Stepwise editing of a minibinder against a bacterial conserved domain protein

The target is a conserved domain protein from bacteria, possibly a single domain of it.

Target sequence: MVRRGSEMPFLRLMGCYCERFSPPRLRQSSTNCSGGVHMMVKKPLFPKRIRKIAGGFAFIEHRFLRKGFWESLSHIELLLYIFLVVVSDKNGLSYYGYDKIRRILRVNADQYINARNRLLAKDLIGFDGRVFQVLSLPDRPVIVKPVKEVRNGGWFSLGETVQEIIREKGRGINPNS

Starting minibinder: GSPAEEAALRALVEEARRKLLEAARRGEKDFLTDERIDDFNRQMDELGMSPENRIRFWDVAELMRMAYNELQ

Predicted starting complex, target first:
């Protein structure tokens, strides 16, 4: 039986790591991590149930939380970002369409478009009308200017477009045409 | 963007509108087919469209797709 008896376990390093990202009162013992004199040894609650990768997986870097990216996203933006991460391939690409994303995430059209555009503006994803790409993280969260909706300068009207579609479909109904 | 890029964006949106109406006349299930998406991306590549204006185009095209699909 080989032991690394005097070496500090990886769990101790993770314990100190957790304190930097956890509430201050996570450890309230008489000997805490301030000063580096003591350690907290964390044992798995269920040693036989430690997660192992069984198939394909996706990842999110720890710095996504540490560097403030997580806090920079609304709930719906975060939901969409996590979904795109989970479904992406090794290059960050995915191909889910608007209708499927809306249904899976249980968001309406305005919520989806707004979240997508804010993720684009925050430099977290790319989108070309069909393909999404989850991008490498920038050095720090991008501050998004207050916008928006479609910036078309007044030359596009969704309402007029809807009326045109209705008229085109109505033309096909006339039996004598 | 420059006035030239703004005019190019308007022209692409007008083309998308024409394709939308063509799809409506033909009873197509989706106006943004893979072929149409590829064609718009190719045009934007040839025009040197900025990333910002590509997003503006796709914002409008997605609203058109939403309207088209809701009216099916």
């Amino acid at each position: 039986m080989v032991r690394r008896g005097s070496e500090m376990p990886f769990l101790r390093l993770m314990g100190c790591y957790c304190e930097r990202f956890s509430p201050p009162r996570l450890r309230q013992s008489s000997t805490n991590c301030s000063g580096g004199v003591h350690m907290m040894v964390k044992k798995p609650l269920f040693p036989k149930r430690i997660r192992k990768i069984a198939g394909g997986f996706a990842f999110i870097e720890h710095r996504f939380l540490r560097k403030g990216f997580w806090e920079s996203l609304s709930h719906i933006e975060l939901l969409l970002y996590i979904f795109l991460v989970v479904v992406s391939d090794k290059n960050g690409l995915s191909y889910y369409g608007y209708d499927k994303i809306r249904r899976i995430l249980r968001v309406n059209a305005d919520q989806y478009i707004n979240a997508r555009n804010r993720l684009l503006a925050k430099d977290l994803i790319g989108f070309d009308g069909r393909v999404f790409q989850v991008l490498s993280l920038p050095d720090r969260p991008v501050i998004v200017k207050p916008v928006k909706e479609v910036r078309n300068g007044g030359w596009f009207s969704l309402g007029e477009t809807v009326q045109e579609i209705i008229r085109e479909k109505g033309r096909g109904i006339n039996p004598n045409s | 963007g420059s006035p030239a890029e703004e005019a190019a964006l308007r022209a692409l949106v007008e083309e998308a509108r024409r394709k939308l109406l063509e799809a409506a006349r033909r009873g197509e299930k989706d106006f943004l087919t893979d072929e149409r998406i590829d064609d718009f991306n190719r045009q934007m590549d040839e025009l040197g469209m900025s990333p910002e204006n590509r997003i503006r185009f796709w914002d409008v095209a997605e609203l058109m797709r939403m309207a088209y699909n809701e009216l099916q």

Every structure here is computed rather than measured, and each reported effect rests on a score given to the predicted interface.

Round 1. Isoleucine in place of Trp58 and glutamate in place of Asp59, both in the binder's third helix, are predicted to impair binding severely. In the starting design, Trp58 lies against the target's Asp128 and Gly129 and hydrogen-bonds to the Asp128 backbone. Asp59 forms a salt bridge with the target's Arg116, hydrogen-bonds to Asn117 and touches Val150. The variant cannot be placed reliably on the target, so its contacts are unknown. Isoleucine lacks the broad ring and hydrogen-bond donor of tryptophan, and glutamate holds its charge farther out than aspartate; either change could be responsible. The starting sequence remains the working design.

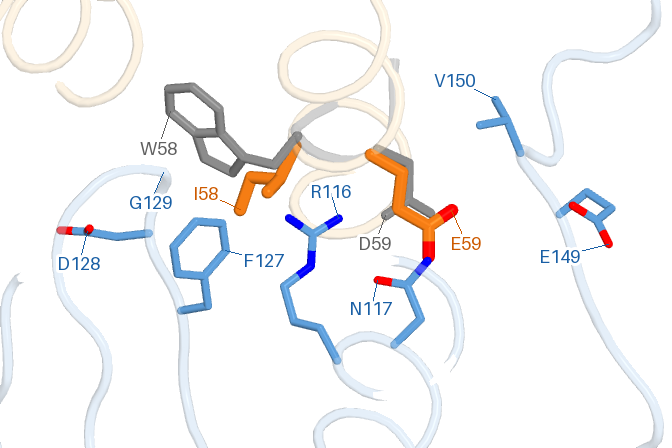
Isoleucine and glutamate in place of Trp58 and Asp59, laid onto the earlier pose near the target's Arg116, Asn117, Asp128 and Gly129, with old side chains gray, new ones orange and target residues blue. These views use one predicted model apiece and draw its polar contacts as dashes; the discussion ignores those that don't recur across predictions.

Round 2. With proline in place of Arg56 and aspartate in place of Ala67, predicted affinity falls steeply, and the pair is discarded. Arg56, in the third helix, rests against the target's Arg151 and hydrogen-bonds to its backbone despite their like charges. Ala67, farther along that helix, only grazes the target's Leu158, Val162 and Ile165. No dependable pose emerges, but chemistry suggests two hazards: proline tends to break a helix, and aspartate brings a charge to a hydrophobic surface.

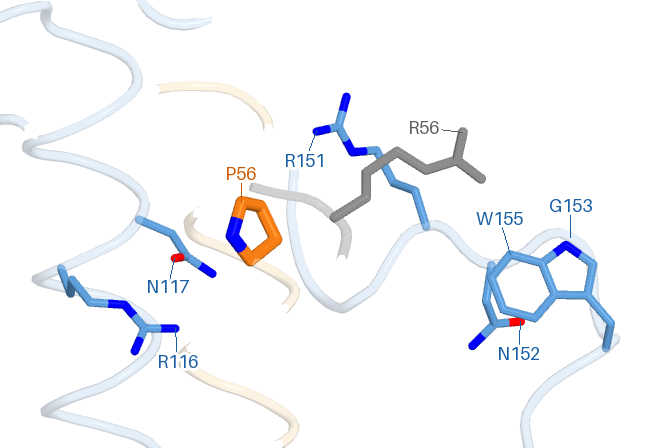
Proline in place of Arg56, laid onto the earlier pose, with the target's Arg151, Asn152, Gly153 and Trp155.

Round 3. Valine in place of Leu20 and asparagine in place of Glu52 give a design far inferior by the score, and neither is kept. Leu20, in the first helix, sits against the target's Ile165, while Glu52, early in the third, forms a salt bridge with the target's Arg151. The variant's position on the target is uncertain. Shorter valine may fail to reach Ile165 and neutral asparagine cannot form a salt bridge, but the cost cannot be divided between them.

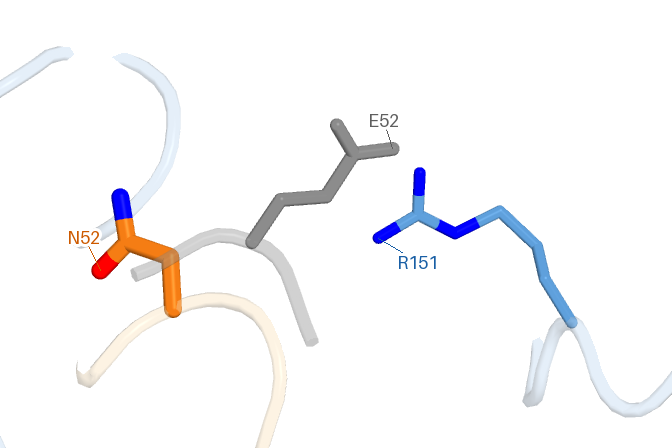
Asparagine in place of Glu52, laid onto the earlier pose beside the target's Arg151.

Round 4. Serine in place of Leu71 is predicted to be harmful. This leucine, at the end of the third helix, nestles among the target's Val162, Ile165 and Ile166. Although the serine variant has no trustworthy pose, the edit is made alone, and a reasonable inference is that a small polar side chain cannot cover this hydrophobic patch. Leucine stays.

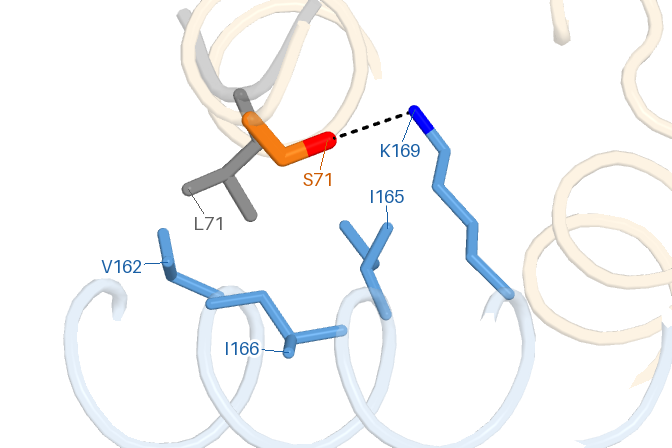
Serine in place of Leu71, with the target's Val162, Ile165, Ile166 and Lys169.

Round 5. Predicted affinity falls with asparagine in place of Asp59 and tyrosine in place of Ala67, leaving the working design unchanged. Asparagine keeps the size of aspartate but gives up the charge that pairs with the target's Arg116. Tyrosine puts a large ring where alanine just meets the target's Leu158, Val162 and Ile165, and may crowd them. The bound arrangement is unresolved, and neither edit can be blamed individually.

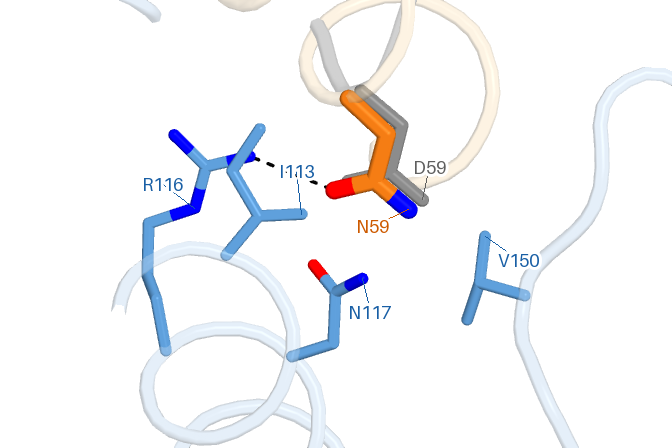
Asparagine in place of Asp59, with the target's Ile113, Arg116, Asn117 and Val150.

Round 6. Leucine in place of Ile55 is predicted to impair binding and is dropped. Ile55, in the third helix, leans on the target's Leu120. The two isomers are similarly hydrophobic but branch at different carbons, so the result suggests that shape matters here. Without a reliable pose for the variant, the misfit cannot be located.

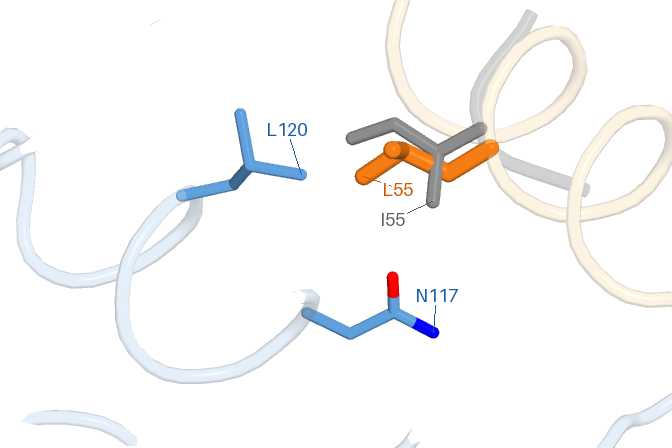
Leucine in place of Ile55, with the target's Asn117 and Leu120.

Round 7. The variant with glutamine in place of Leu21 and asparagine in place of Arg56 is inferior by the score and is set aside. Leu21, in the first helix, lies along the target's Glu164 and Glu168, whose side chains offer nonpolar stems beneath their charged tips. Glutamine may suit that surface less well, and asparagine may be too short to repeat the hydrogen bond from Arg56 to the backbone of the target's Arg151. Both remain conjectures, since the variant finds no convincing placement.

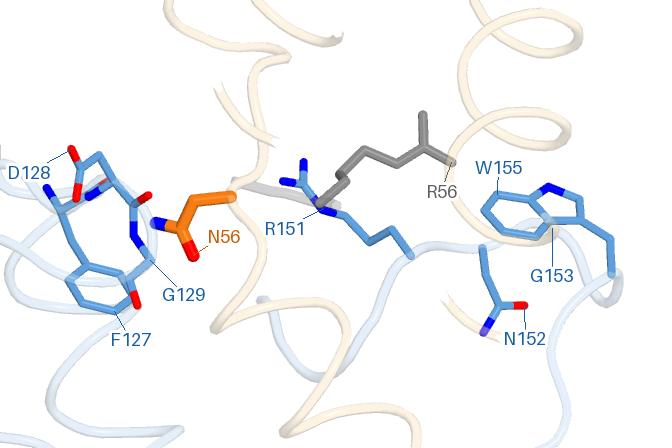
Asparagine in place of Arg56, laid onto the earlier pose, with target residues including Arg151, Asn152 and Trp155.

Round 8. Phenylalanine in place of Lys19, together with asparagine in place of Asp59, is predicted to improve binding greatly. Position 19, in the first helix, has no lasting contact with the target before or after. Asn59 trades the salt bridge to the target's Arg116 for a hydrogen bond, keeps the hydrogen bond to Asn117, and touches Ile113 instead of Val150. Nearby, the binder's Arg56 leaves its packing against the target's Arg151 and bonds to the Lys148 backbone, while the binder's Glu62 and Met66 reach the target's Tyr98 and Tyr112, respectively. A neutral amide may suit this partly nonpolar site, or Phe19 may steady the binder's fold; neither edit is tested alone. The result does hint that Tyr67 was the liability in round 5. Both edits enter the working design.

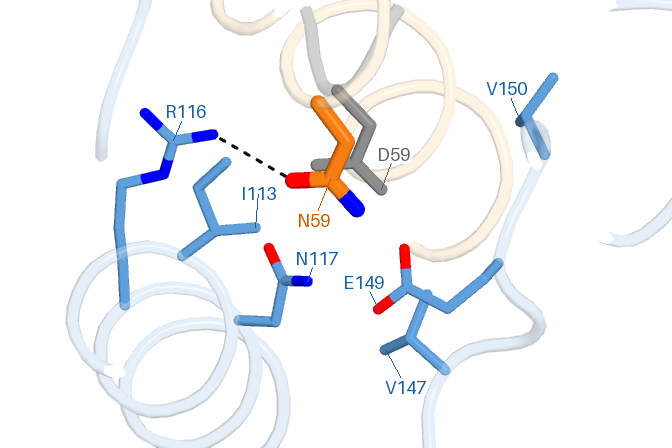
Asparagine in place of Asp59, with target residues including Ile113, Arg116, Asn117 and Val150.

Round 9. Phenylalanine in place of Met66 is predicted to be very harmful. The methionine, in the third helix, fits among the target's Tyr98, Ala109, Tyr112 and Ile113, whereas phenylalanine retains only Tyr98 and Ala109. The binder's Arg56 also loses its bond to the target's Lys148 backbone, and new contacts made by the binder's Val60 and Glu62 do not compensate. A flexible chain probably follows this uneven surface better than a rigid ring. Methionine is retained.

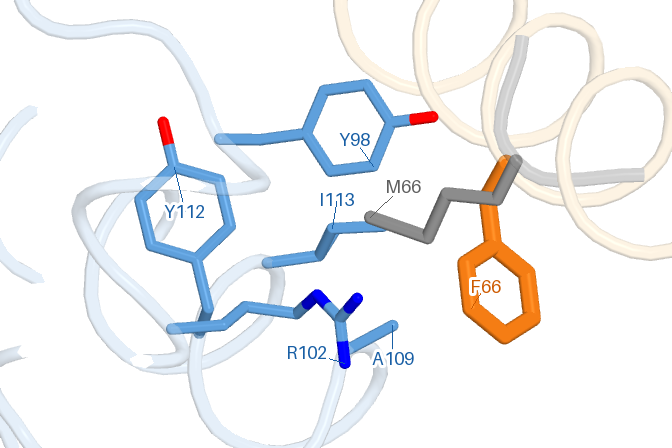
Phenylalanine in place of Met66, with the target's Tyr98, Ala109, Tyr112 and Ile113.

Round 10. Predicted affinity rises with aspartate in place of Asn69, near the end of the third helix. Both side chains hydrogen-bond to the target's Tyr98, so the contacts alone do not explain the gain. One possibility is that a carboxylate accepts a stronger hydrogen bond from the tyrosine hydroxyl than an amide does. Asp69 joins the working design.

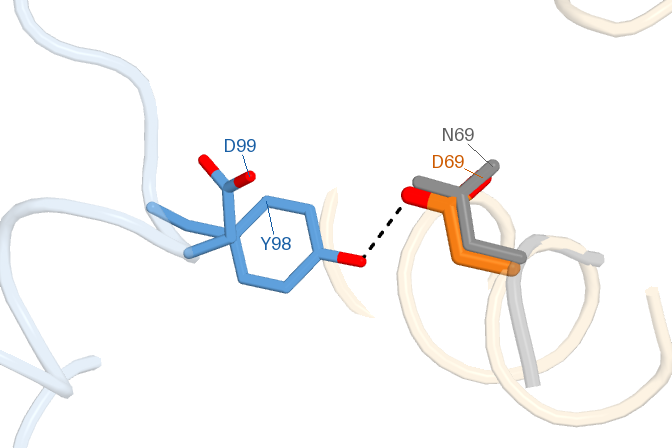
Aspartate in place of Asn69, with the target's Tyr98 and Asp99.

Round 11. Alanine in place of Val13 is inferior by the score. From the first helix, valine touches both Trp155 and Phe156 of the target, but alanine reaches only Trp155. The binder's Val60 and Leu63 gain contacts, while its Ile55 and Arg56 lose touch with the target's Val147 and Arg56 loses its bond to the Lys148 backbone. The bulk of valine seems to help seat the binder against the aromatic pair, and the working design keeps it.

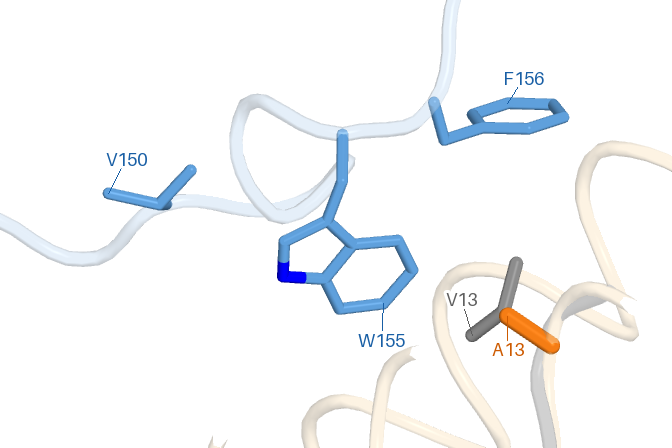
Alanine in place of Val13, with the target's Val150, Trp155 and Phe156.

Round 12. Valine in place of Ala61, in the third helix, is predicted to be helpful. Neither residue makes a persistent contact with the target. Elsewhere, the binder's Arg65 no longer rests on the target's Tyr98, nor Met66 on Tyr112, so the contacts give no reason for the improvement. The larger side chain may improve packing within the binder itself. Val61 is carried forward.

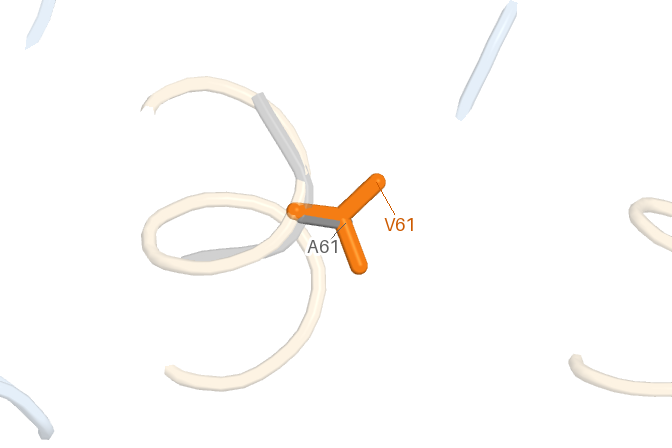
Valine in place of Ala61, with no target residue close enough to be drawn.

Round 13. With serine in place of Arg65, predicted affinity falls sharply. The arginine extends from the third helix to hydrogen-bond with the backbone of the target's Gly129. Serine instead sits against the target's Tyr98 and bonds to it through its own backbone. Some contacts appear elsewhere, but the binder's Trp58 loses a backbone hydrogen bond to the target's Arg116, Glu62 leaves Ile113, and Ile55 leaves Ala121. A long hydrogen-bond donor apparently helps hold the helix against the Gly129 loop, and Arg65 is kept.

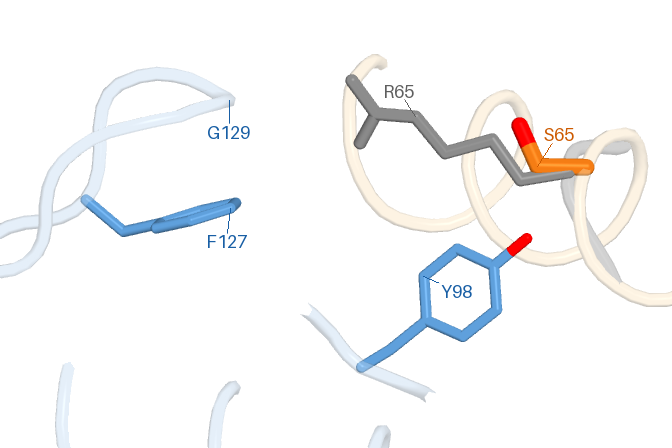
Serine in place of Arg65, with the target's Tyr98, Phe127 and Gly129.

Round 14. Tyrosine in place of Ile37 and isoleucine in place of Arg56 are together predicted to impair binding, and neither is adopted. In the second helix, Tyr37 meets the same target residues as isoleucine did, Gly129 and Arg130. Arg56 by now runs along the target's Val147, Lys148 and Val150 and bonds to the Lys148 backbone, whereas Ile56 touches only Arg151. The binder's Glu6 and Val13 also lose contacts with the target's Trp155 and Phe156, respectively, although its Arg17 gains a salt bridge to Glu164. The visible losses point toward position 56, but the tyrosine may share responsibility.

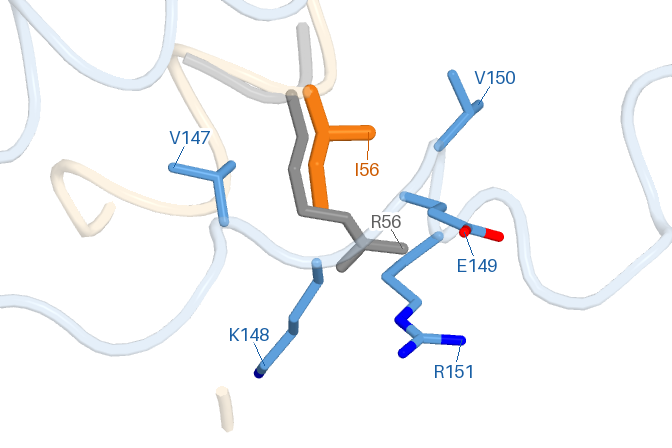
Isoleucine in place of Arg56, with the target's stretch from Val147 to Arg151.

Round 15. Tryptophan in place of Arg56 with tyrosine in place of Leu63 is predicted to be harmless, though no real improvement. Trp56 gives up the arginine's contacts and lies against the target's Arg151 and Trp155. Tyr63, also in the third helix, keeps leucine's contact with the target's Leu158, exchanges Arg151 for Ile113, and hydrogen-bonds to Asp110. The binder's Glu6 and Asn53 gain polar contacts with the target's Arg151. These gains may offset the losses, which suggests that Arg56 is replaceable in a suitable context. The working design stays as it is.

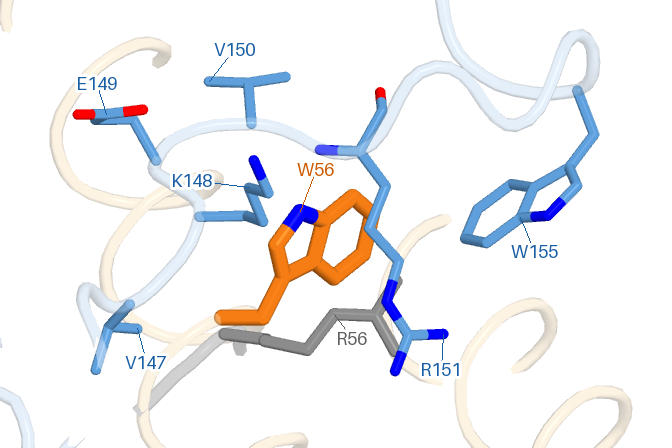
Tryptophan in place of Arg56, with target residues including Lys148, Val150, Arg151 and Trp155.

The best design overall carries Phe19, Asn59, Val61 and Asp69. It is far superior to the starting design by the score, and its interface is predicted with confidence.

Final minibinder: GSPAEEAALRALVEEARRFLLEAARRGEKDFLTDERIDDFNRQMDELGMSPENRIRFWNVVELMRMAYDELQ

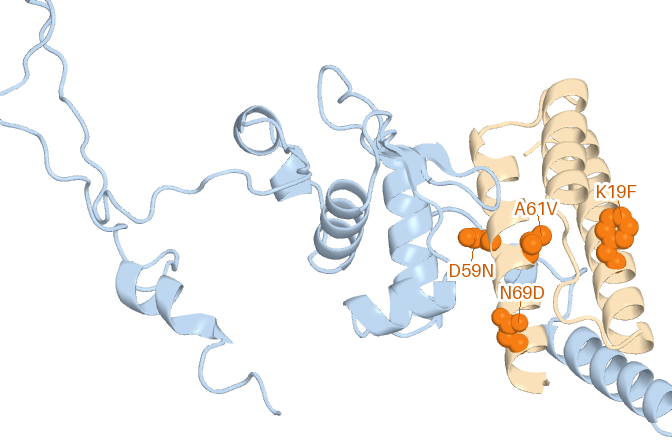
The whole final complex, with the target pale blue, the binder pale orange and the side chains that differ from the start as orange spheres.

The predictions favor a binder whose third helix carries most of the interface, with closely fitted hydrophobic side chains. Single edits support isoleucine at binder position 55 against the target's Leu120, flexible methionine at 66 among Tyr98, Ala109 and Ile113, and leucine at 71 on Val162, Ile165 and Ile166. From the first helix, valine at 13 covers the target's Trp155 and Phe156. Among polar contacts, the predictions favor arginine at 65, reaching the target's Gly129 backbone, and aspartate at 69, bonded to Tyr98. Away from the target surface, they prefer valine to alanine at 61.

The evidence is less direct for positions edited only in pairs. The favored design has tryptophan at 58 on the target's loop around Asp128, leucines at 20 and 21 on Ile165, and neutral asparagine at 59 beside Arg116 and Asn117, an edit that arrives with phenylalanine at 19. Arginine serves at 56, although tryptophan is tolerated alongside tyrosine at 63. The predictions argue against shrinking the side chains at 13, 65 and 71, changing the branching at 55, or putting a phenyl ring at 66, and more tentatively against proline within the third helix or charge or bulk at 67.